Target, the DH domain of human Rho guanine nucleotide exchange factor 15: RMQESLFEVVTSEASYLRSLRLLTDTFVLSQALRDTLTPRDHHTLFSNVQRVQGVSERFLATLLSRVRSSPHISDLCDVVHAHAVGPFSVYVDYVRNQQYQEETYSRLMDTNVRFSAELRRLQSLPKCERLPLPSFLLLPFQRITRLRMLLQNILRQTEEGSSRQENAQKALGAVSKIIERCSAE

Starting binder, a nanobody (VHH): QVQLVESGGGMVQPGGSLRLSCAASGFTFSKSSMSWVRRAPGKGPEWVSYIGRSGDFSLYADSVKGRFTISRDNAKNTLYLQMNSLKPEDTALYYCARGIFLAPGKDYWGQGTQVTVSS

Computed backbone of the complex, before any changes:
Amino acid sequence: RMQESLFEVVTSEASYLRSLRLLTDTFVLSQALRDTLTPRDHHTLFSNVQRVQGVSERFLATLLSRVRSSPHISDLCDVVHAHAVGPFSVYVDYVRNQQYQEETYSRLMDTNVRFSAELRRLQSLPKCERLPLPSFLLLPFQRITRLRMLLQNILRQTEEGSSRQENAQKALGAVSKIIERCSAE
Amino acid sequence: QVQLVESGGGMVQPGGSLRLSCAASGFTFSKSSMSWVRRAPGKGPEWVSYIGRSGDFSLYADSVKGRFTISRDNAKNTLYLQMNSLKPEDTALYYCARGIFLAPGKDYWGQGTQVTVSS
Repeated sequence: RMQESLFEVVTSEASYLRSLRLLTDTFVLSQALRDTLTPRDHHTLFSNVQRVQGVSERFLATLLSRVRSSPHISDLCDVVHAHAVGPFSVYVDYVRNQQYQEETYSRLMDTNVRFSAELRRLQSLPKCERLPLPSFLLLPFQRITRLRMLLQNILRQTEEGSSRQENAQKALGAVSKIIERCSAE
Repeated sequence: QVQLVESGGGMVQPGGSLRLSCAASGFTFSKSSMSWVRRAPGKGPEWVSYIGRSGDFSLYADSVKGRFTISRDNAKNTLYLQMNSLKPEDTALYYCARGIFLAPGKDYWGQGTQVTVSS
């Protein structure tokens, strides 16, 4: 029960990172797609997603190191807390700019025939599994909210007064603060 | 001014169904993505579902996936949430919002519609 909840933090981060890499490799780093856009539109459309990917890579690496050191996971919430108070600030920047991503995407689909044609071609690749670009662009928002849910579940399973409870409370508090900052102007 | 008015809430027993509506005005509804957000007693806002501007794709929180269906009618400027197999933990005040749930006060317009699931 507790072990399953802790493993879910790791496995869901791995799945999320796989999807971020797909977004980056297929769309962000596509020269053909970039050639359809001004540098400003490319920057606005993809925002700091590569920095988000880098944070996810380091976070997952730290989680995996903890899991590899013992077949039974004692705790991961200290790792989550450490990232939430520092590196996870990239999520605030990303989510605050999401309205501009949506506006730019909408405008490009309405007015830039070369972009929409190339985007359709890229989205039809088997590796994209018929998911459109907006589905990928929403991933960082979904991830941070899912992480909060996972931490709430872990906290419910901790013993009163334990160090695991303290770590879960701190991690949940820090992630909740990230989400609040995402909502602030 | 942007205005979003939610309706269709009520009391229902576990396993029941409700259909929520959101009437939108003051912006070009067909060019906006939309979300449903809920607030359970004593808890902060929780994103429930998202739908793209054309209705071609939608996303759901894990807690409601398979039970809830978001839809929209761009001709009527109306957003819908079909809620099936309701559970006590779905009890909340439900709001619709423009775009992704993020801007406090800007994306929560109106008073919401109460959904209460209890035996």

The site is mostly helical. It includes the target's hydrophobic V95, P134, L138, F141 and I179, its acidic E102, D110 and E185, and its basic R148. Numbering runs sequentially along each chain, without an antibody scheme.

All structures and outcomes here are computational predictions, and none has been measured. Each step makes one or more swaps in the parent, the best binder so far.

## Step 1

Q: What does S33->G/G52->L do?

A: The predicted effect is neutral, so the start remains the parent. A side chain is removed in CDR1 and another added in CDR2, but neither design has a reliable placement on the target.

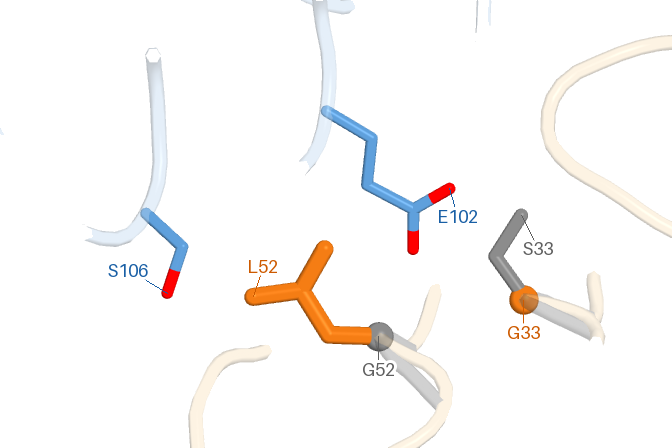
S33->G/G52->L near target E102 and S106, the old binder overlaid on the new pose, with old side chains gray, new ones orange and target residues blue. Dashes in these pictures mark polar contacts in a single prediction; some don't hold up in repeat predictions, and the text doesn't count them.

## Step 2

Q: How does L102->I in CDR3 fare?

A: It is predicted to do as poorly as the parent and is dropped. Moving the branch of this hydrophobic side chain leaves the pose uncertain.

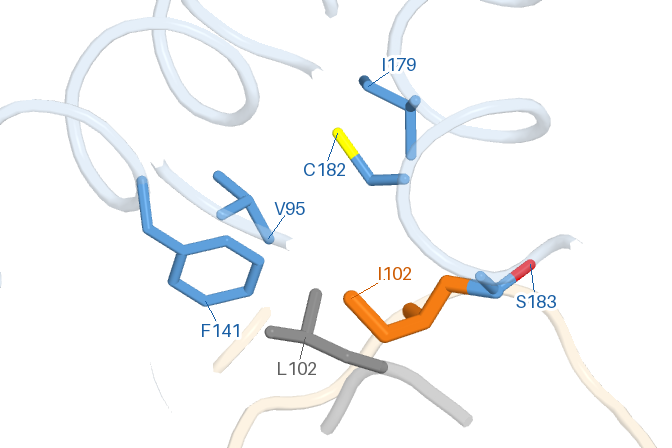
L102->I with target V95, F141, I179 and S183.

## Step 3

Q: What comes of L59->N in CDR2?

A: The prediction is unchanged, and the parent stays. With either leucine or a polar amide here, the pose is too doubtful to interpret.

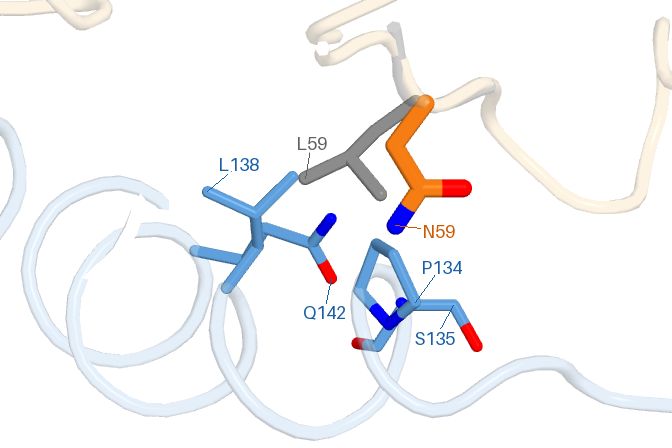
L59->N near target P134, S135, L138 and Q142, the old binder overlaid on the new pose.

## Step 4

Q: What about R53->H/P104->Y?

A: The predicted effect is neutral again, and neither swap is kept. Less charge in CDR2 and an extra aromatic ring in CDR3 still yield no dependable pose.

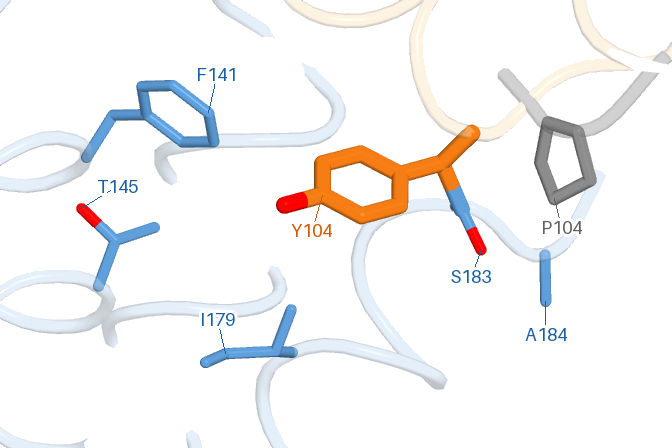
P104->Y with target F141, T145, I179 and S183.

## Step 5

Q: What does F101->K in CDR3 do?

A: The predicted effect is positive, and this becomes the parent. The binder now takes a credible pose, with K101 forming a salt bridge to target E185. Lysine probably helps by offering this acidic residue a countercharge, which phenylalanine cannot.

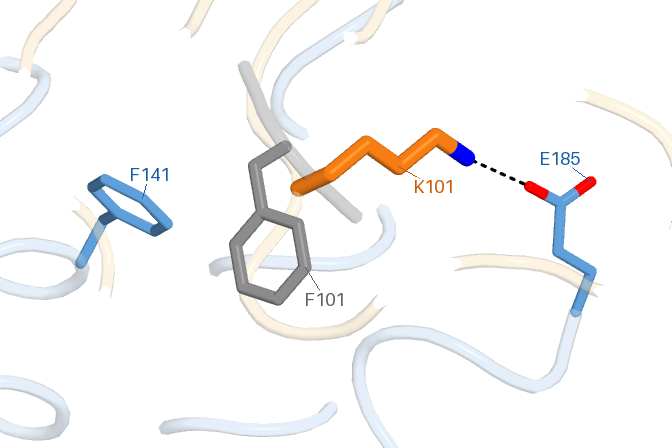
F101->K with target F141 and E185.

## Step 6

Q: How does L102->M compare?

A: It has a slightly positive predicted effect and is carried forward. Methionine rests against target F141 and I179, just as leucine does, so the contacts do not explain the small gain.

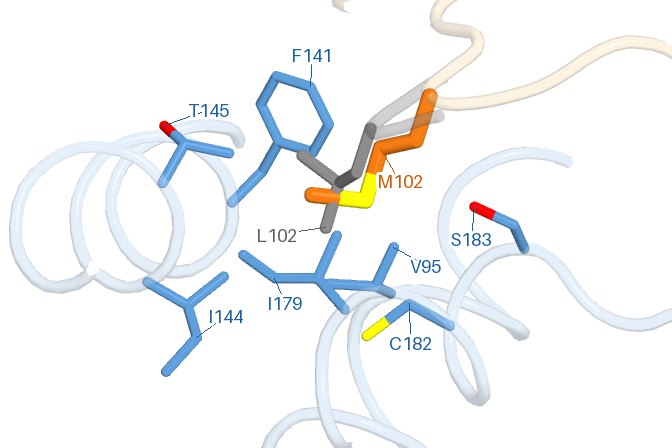
L102->M with target F141, I144, T145 and I179.

## Step 7

Q: What follows from S33->G/M102->I?

A: The predicted effect is strongly negative, so the parent stands. In the parent, S33 hydrogen-bonds to target E102, and M102 lies against target F141 and I179. The variant has no reliable pose. The missing hydroxyl, the stiffer branched side chain or both could be responsible.

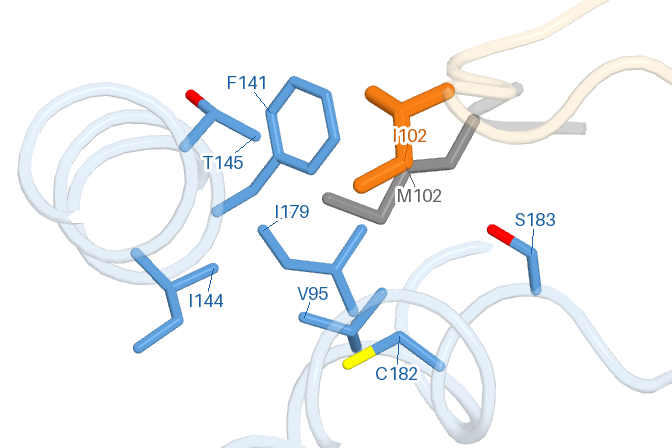
M102->I with target V95, F141, T145 and I179.

## Step 8

Q: What happens with K31->Q in CDR1?

A: The swap is negative in the prediction and is discarded. K31 forms a salt bridge with target D110, which the uncharged glutamine only grazes. Binder F57 also leaves target S135. New contacts, including binder Y50 with target E102, apparently do not make up for the lost charge pair.

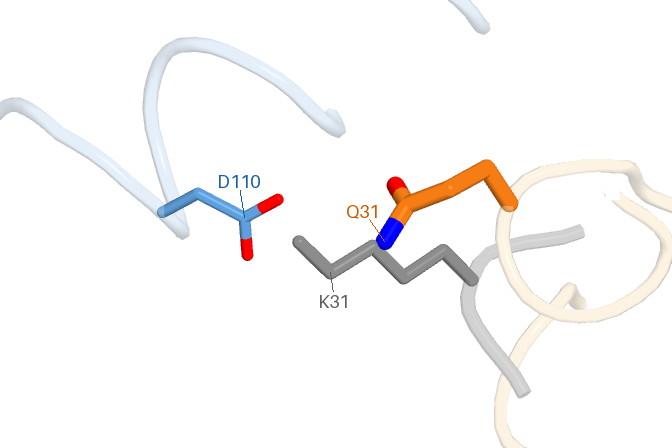
K31->Q with target D110.

## Step 9

Q: What does G52->L/S54->K do in CDR2?

A: The predicted effect is positive, and both swaps join the parent. Neither old residue touches the target consistently. Now L52 sits against target E102 and P134, while K54 makes a salt bridge to target D110. The pose shifts, bringing binder M102 onto target T145 and taking binder I100 off target L138. Added packing and charge pairing may both contribute.

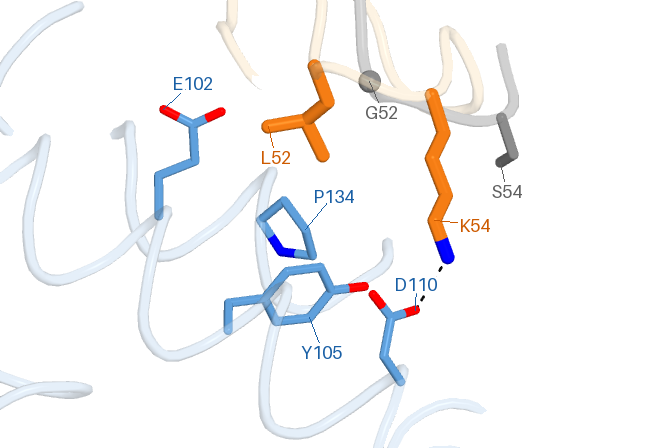
G52->L/S54->K with target E102, Y105, D110 and P134.

## Step 10

Q: How does R53->V/I100->E fare?

A: Its predicted effect is negative, and the parent is retained. R53 leans on target S106, which the shorter valine hardly reaches. In CDR3, E100 keeps isoleucine's contacts with target Q98 and F141 but puts a negative charge near target E102. Repulsion is a plausible cause, though the loss of arginine may matter too.

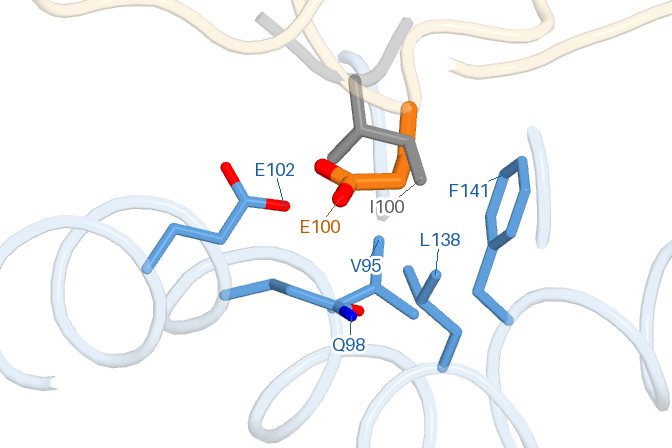
I100->E with target Q98, E102, L138 and F141.

## Step 11

Q: What comes of K54->D/M102->L?

A: The predicted effect is about neutral, so neither swap is kept. D54 loses the salt bridge to target D110, and L102 keeps target F141 but not T145 or I179. The pose shifts, however, and binder K31 pairs with target D110 instead, which may cushion the loss.

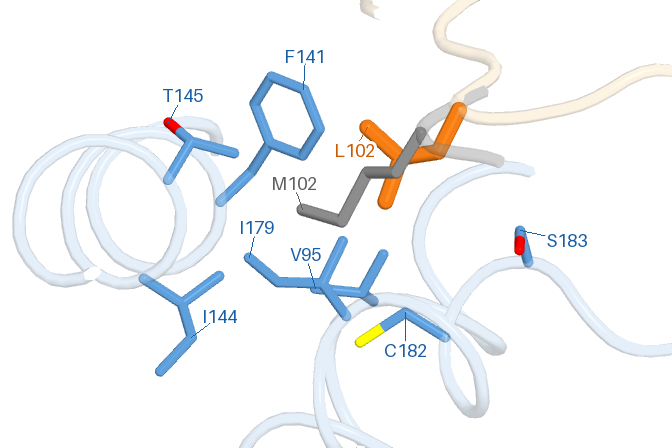
M102->L with target V95, F141, T145 and I179.

## Step 12

Q: And L52->M/M102->L?

A: The predicted effect is strongly positive, making this the parent. M52 keeps target E102 and P134 and also reaches Y105. L102 retains methionine's contacts with target F141, T145 and I179 and adds a backbone hydrogen bond to target S183. Binder S33 loses its hydrogen bond to target E102. The two loops may fit better together, but neither swap can be credited alone.

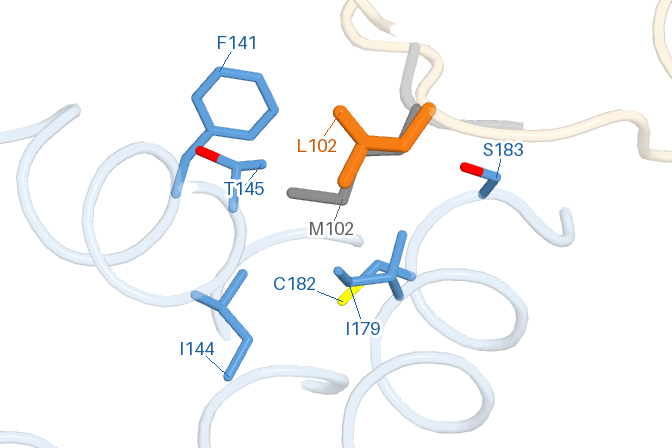
M102->L with target F141, T145, I179 and S183.

## Step 13

Q: What does L102->D do?

A: The prediction barely moves, and leucine stays. Aspartate still touches target F141 and T145, giving up I179 and the bond to S183 for a salt bridge with target R148. Binder K54 and K101 also gain hydrogen bonds to the target backbone. These polar contacts seem to offset the lost hydrophobic packing.

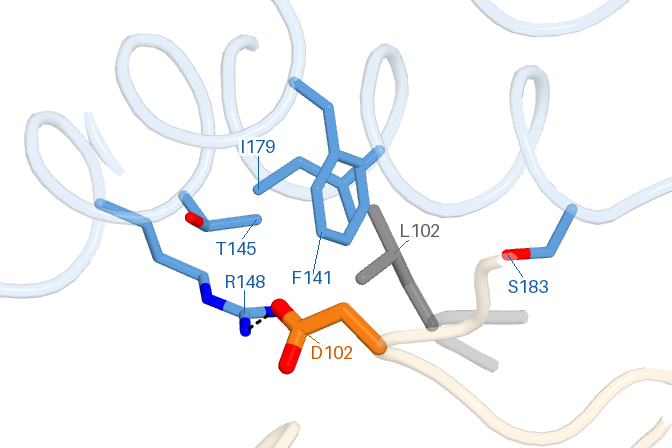
L102->D with target F141, T145, R148 and I179.

## Step 14

Q: What happens with M52->R/R53->K/L102->H?

A: A large negative effect is predicted, and all three are dropped. The variant lacks a trustworthy pose. The swaps replace hydrophobic residues facing target P134 and F141, along with an arginine that now forms a salt bridge to target E102. Their separate costs are unknown.

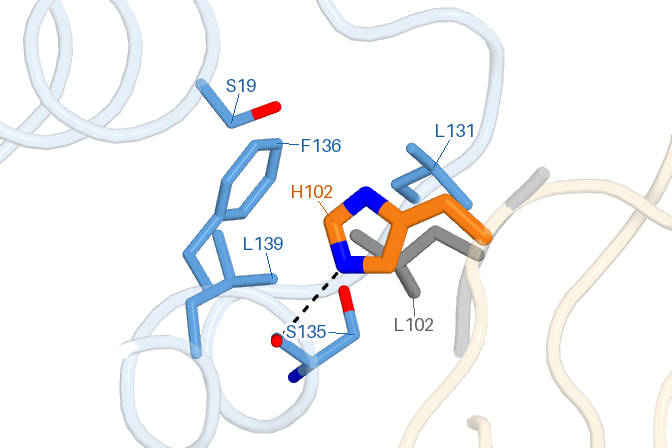
L102->H near target S19, L131, S135, F136 and L139, the old binder overlaid on the new pose.

## Step 15

Q: How does S33->H/I100->Y compare?

A: The predicted effect is strongly negative, leaving the parent in place. Where S33 only brushes target E102, H33 hydrogen-bonds to it and to target S106. Y100 keeps target Q98 but trades F141 for E102 and L138. Meanwhile, target E102 loses its packing with binder M52 and its salt bridge with binder R53. The larger rings may crowd out more useful contacts.

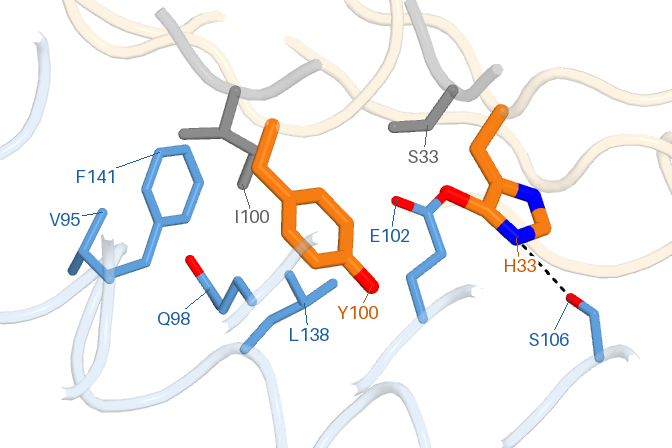
S33->H/I100->Y with target Q98, E102, S106, L138 and F141.

## Step 16

Q: What about K54->H/A103->Y?

A: This pair has a negative predicted effect and is set aside. Histidine, mostly uncharged, loses lysine's salt bridge to target D110. In CDR3, Y103 keeps the backbone bond to target S183 and lies against target I179 and E180, but neighbouring binder L102 loses target F141 and its own bond to S183. Either loop could account for the decline.

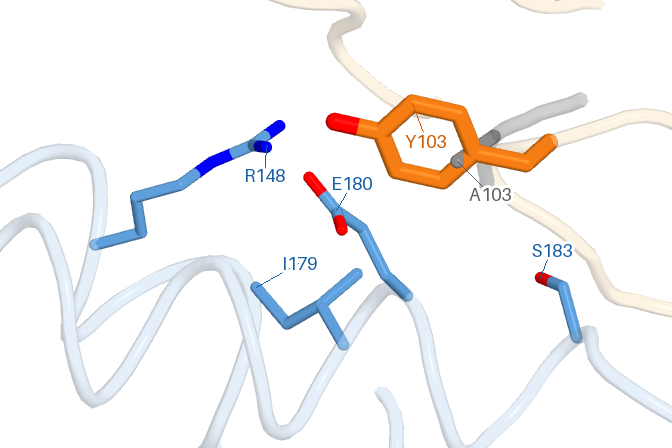
A103->Y with target R148, I179, E180 and S183.

## Step 17

Q: What does K106->Y/D107->R do in CDR3?

A: The predicted effect is roughly neutral, and the parent stays. K106 scarcely meets target E185, whereas Y106 hydrogen-bonds to the target backbone at S183, A184 and E185. Binder position 107 makes no lasting contact either way, and binder L102 loses target T145. The added bonds bring no clear benefit, for reasons the contacts leave open.

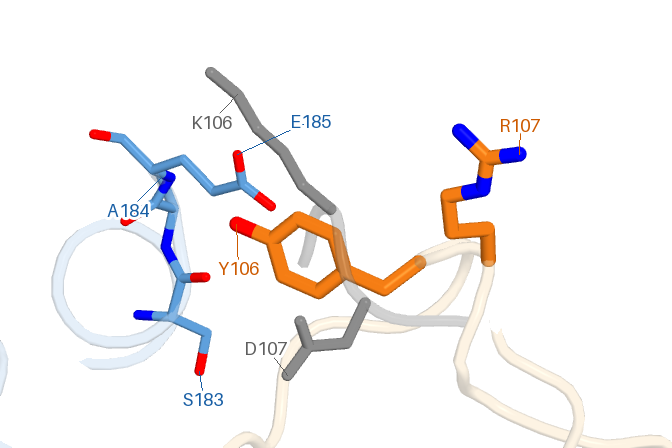
K106->Y/D107->R near target S183, A184 and E185, the old binder overlaid on the new pose.

## Step 18

Q: What follows from M52->N/L102->Q?

A: The predicted effect is strongly negative, and the pair is rejected. No convincing pose remains. Polar amides probably replace the parent's packing poorly, at target Y105 and P134 for position 52 or at target F141 and I179 for position 102. Since 102 tolerates aspartate, 52 is the likelier cause, though this is not isolated.

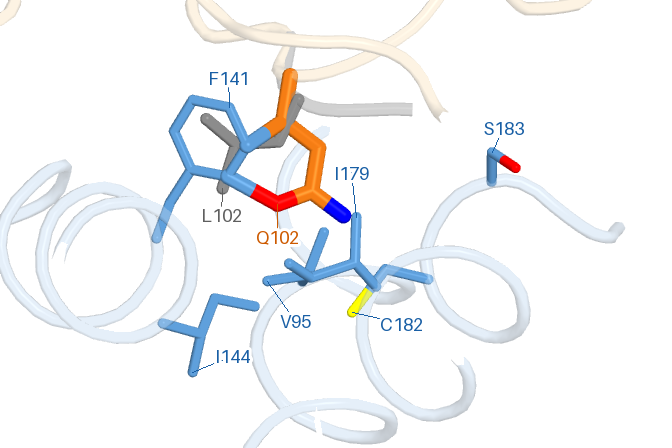
L102->Q near target V95, F141, I179 and S183, the old binder overlaid on the new pose.

## Step 19

Q: How does M52->L/I100->L/L102->I fare?

A: The predicted effect is positive, and all three are kept. L52 touches the same target residues as methionine. L100 adds target V95 and L138 to Q98 and F141. I102 gives up target T145 but holds F141, I179 and the backbone bond to S183. Broader hydrophobic packing at binder position 100 is a possible explanation, although the swaps are only tested together.

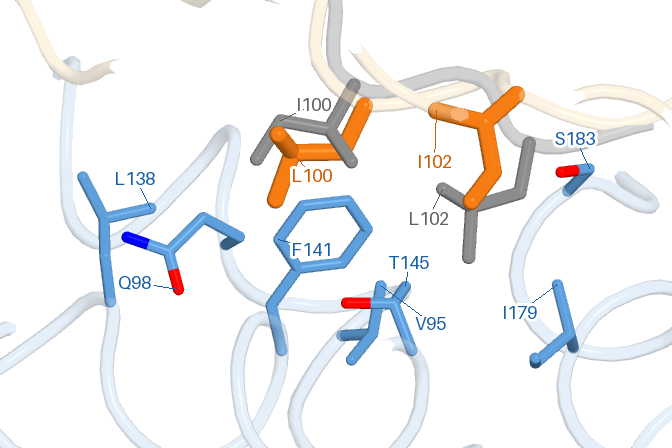
I100->L/L102->I with target V95, Q98, L138, F141 and I179.

## The resulting design

The best design overall comes from step 19: QVQLVESGGGMVQPGGSLRLSCAASGFTFSKSSMSWVRRAPGKGPEWVSYILRKGDFSLYADSVKGRFTISRDNAKNTLYLQMNSLKPEDTALYYCARGLKIAPGKDYWGQGTQVTVSS

It differs from the start by G52->L/S54->K/I100->L/F101->K/L102->I. It ranks far above the start in the predictions, with a confidently modelled interface.

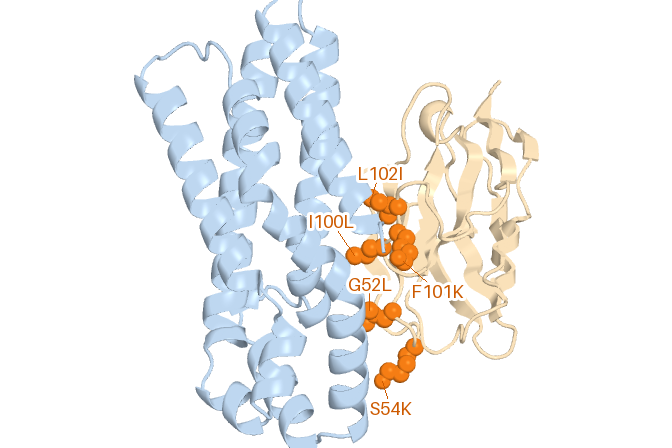
The whole final complex, target pale blue and binder pale orange, with side chains that differ from the start as orange spheres.

## What this target wants

The predictions favor positive charges facing the target's acids: binder K101 at E185, K54 at D110 and R53 at E102. Single swaps support lysine at binder position 101 and, in an earlier pose, at 31, another route to target D110.

They also favor medium-sized hydrophobic side chains on the binder: leucine or methionine at 52 against target Y105 and P134, leucine at 100 against target V95, L138 and F141, and leucine, isoleucine or methionine at 102 against target F141 and I179. The best choice at 102 depends on the other swaps, and aspartate is tolerated there, probably because it reaches target R148. Binder W47, Y50, F57 and L59 extend the packing around target L138 and F141, while binder positions 102 and 103 make backbone hydrogen bonds to target S183.

The predictions disfavor designs with polar residues at both binder positions 52 and 102, an acid at 100 with valine at 53, bulky rings at 33 and 100, or histidine at 54 with tyrosine at 103. Glycine at 33 appears in no improved design. These warnings come from combined swaps, and they suggest preserving the existing charge pairs and packing before adding new contacts.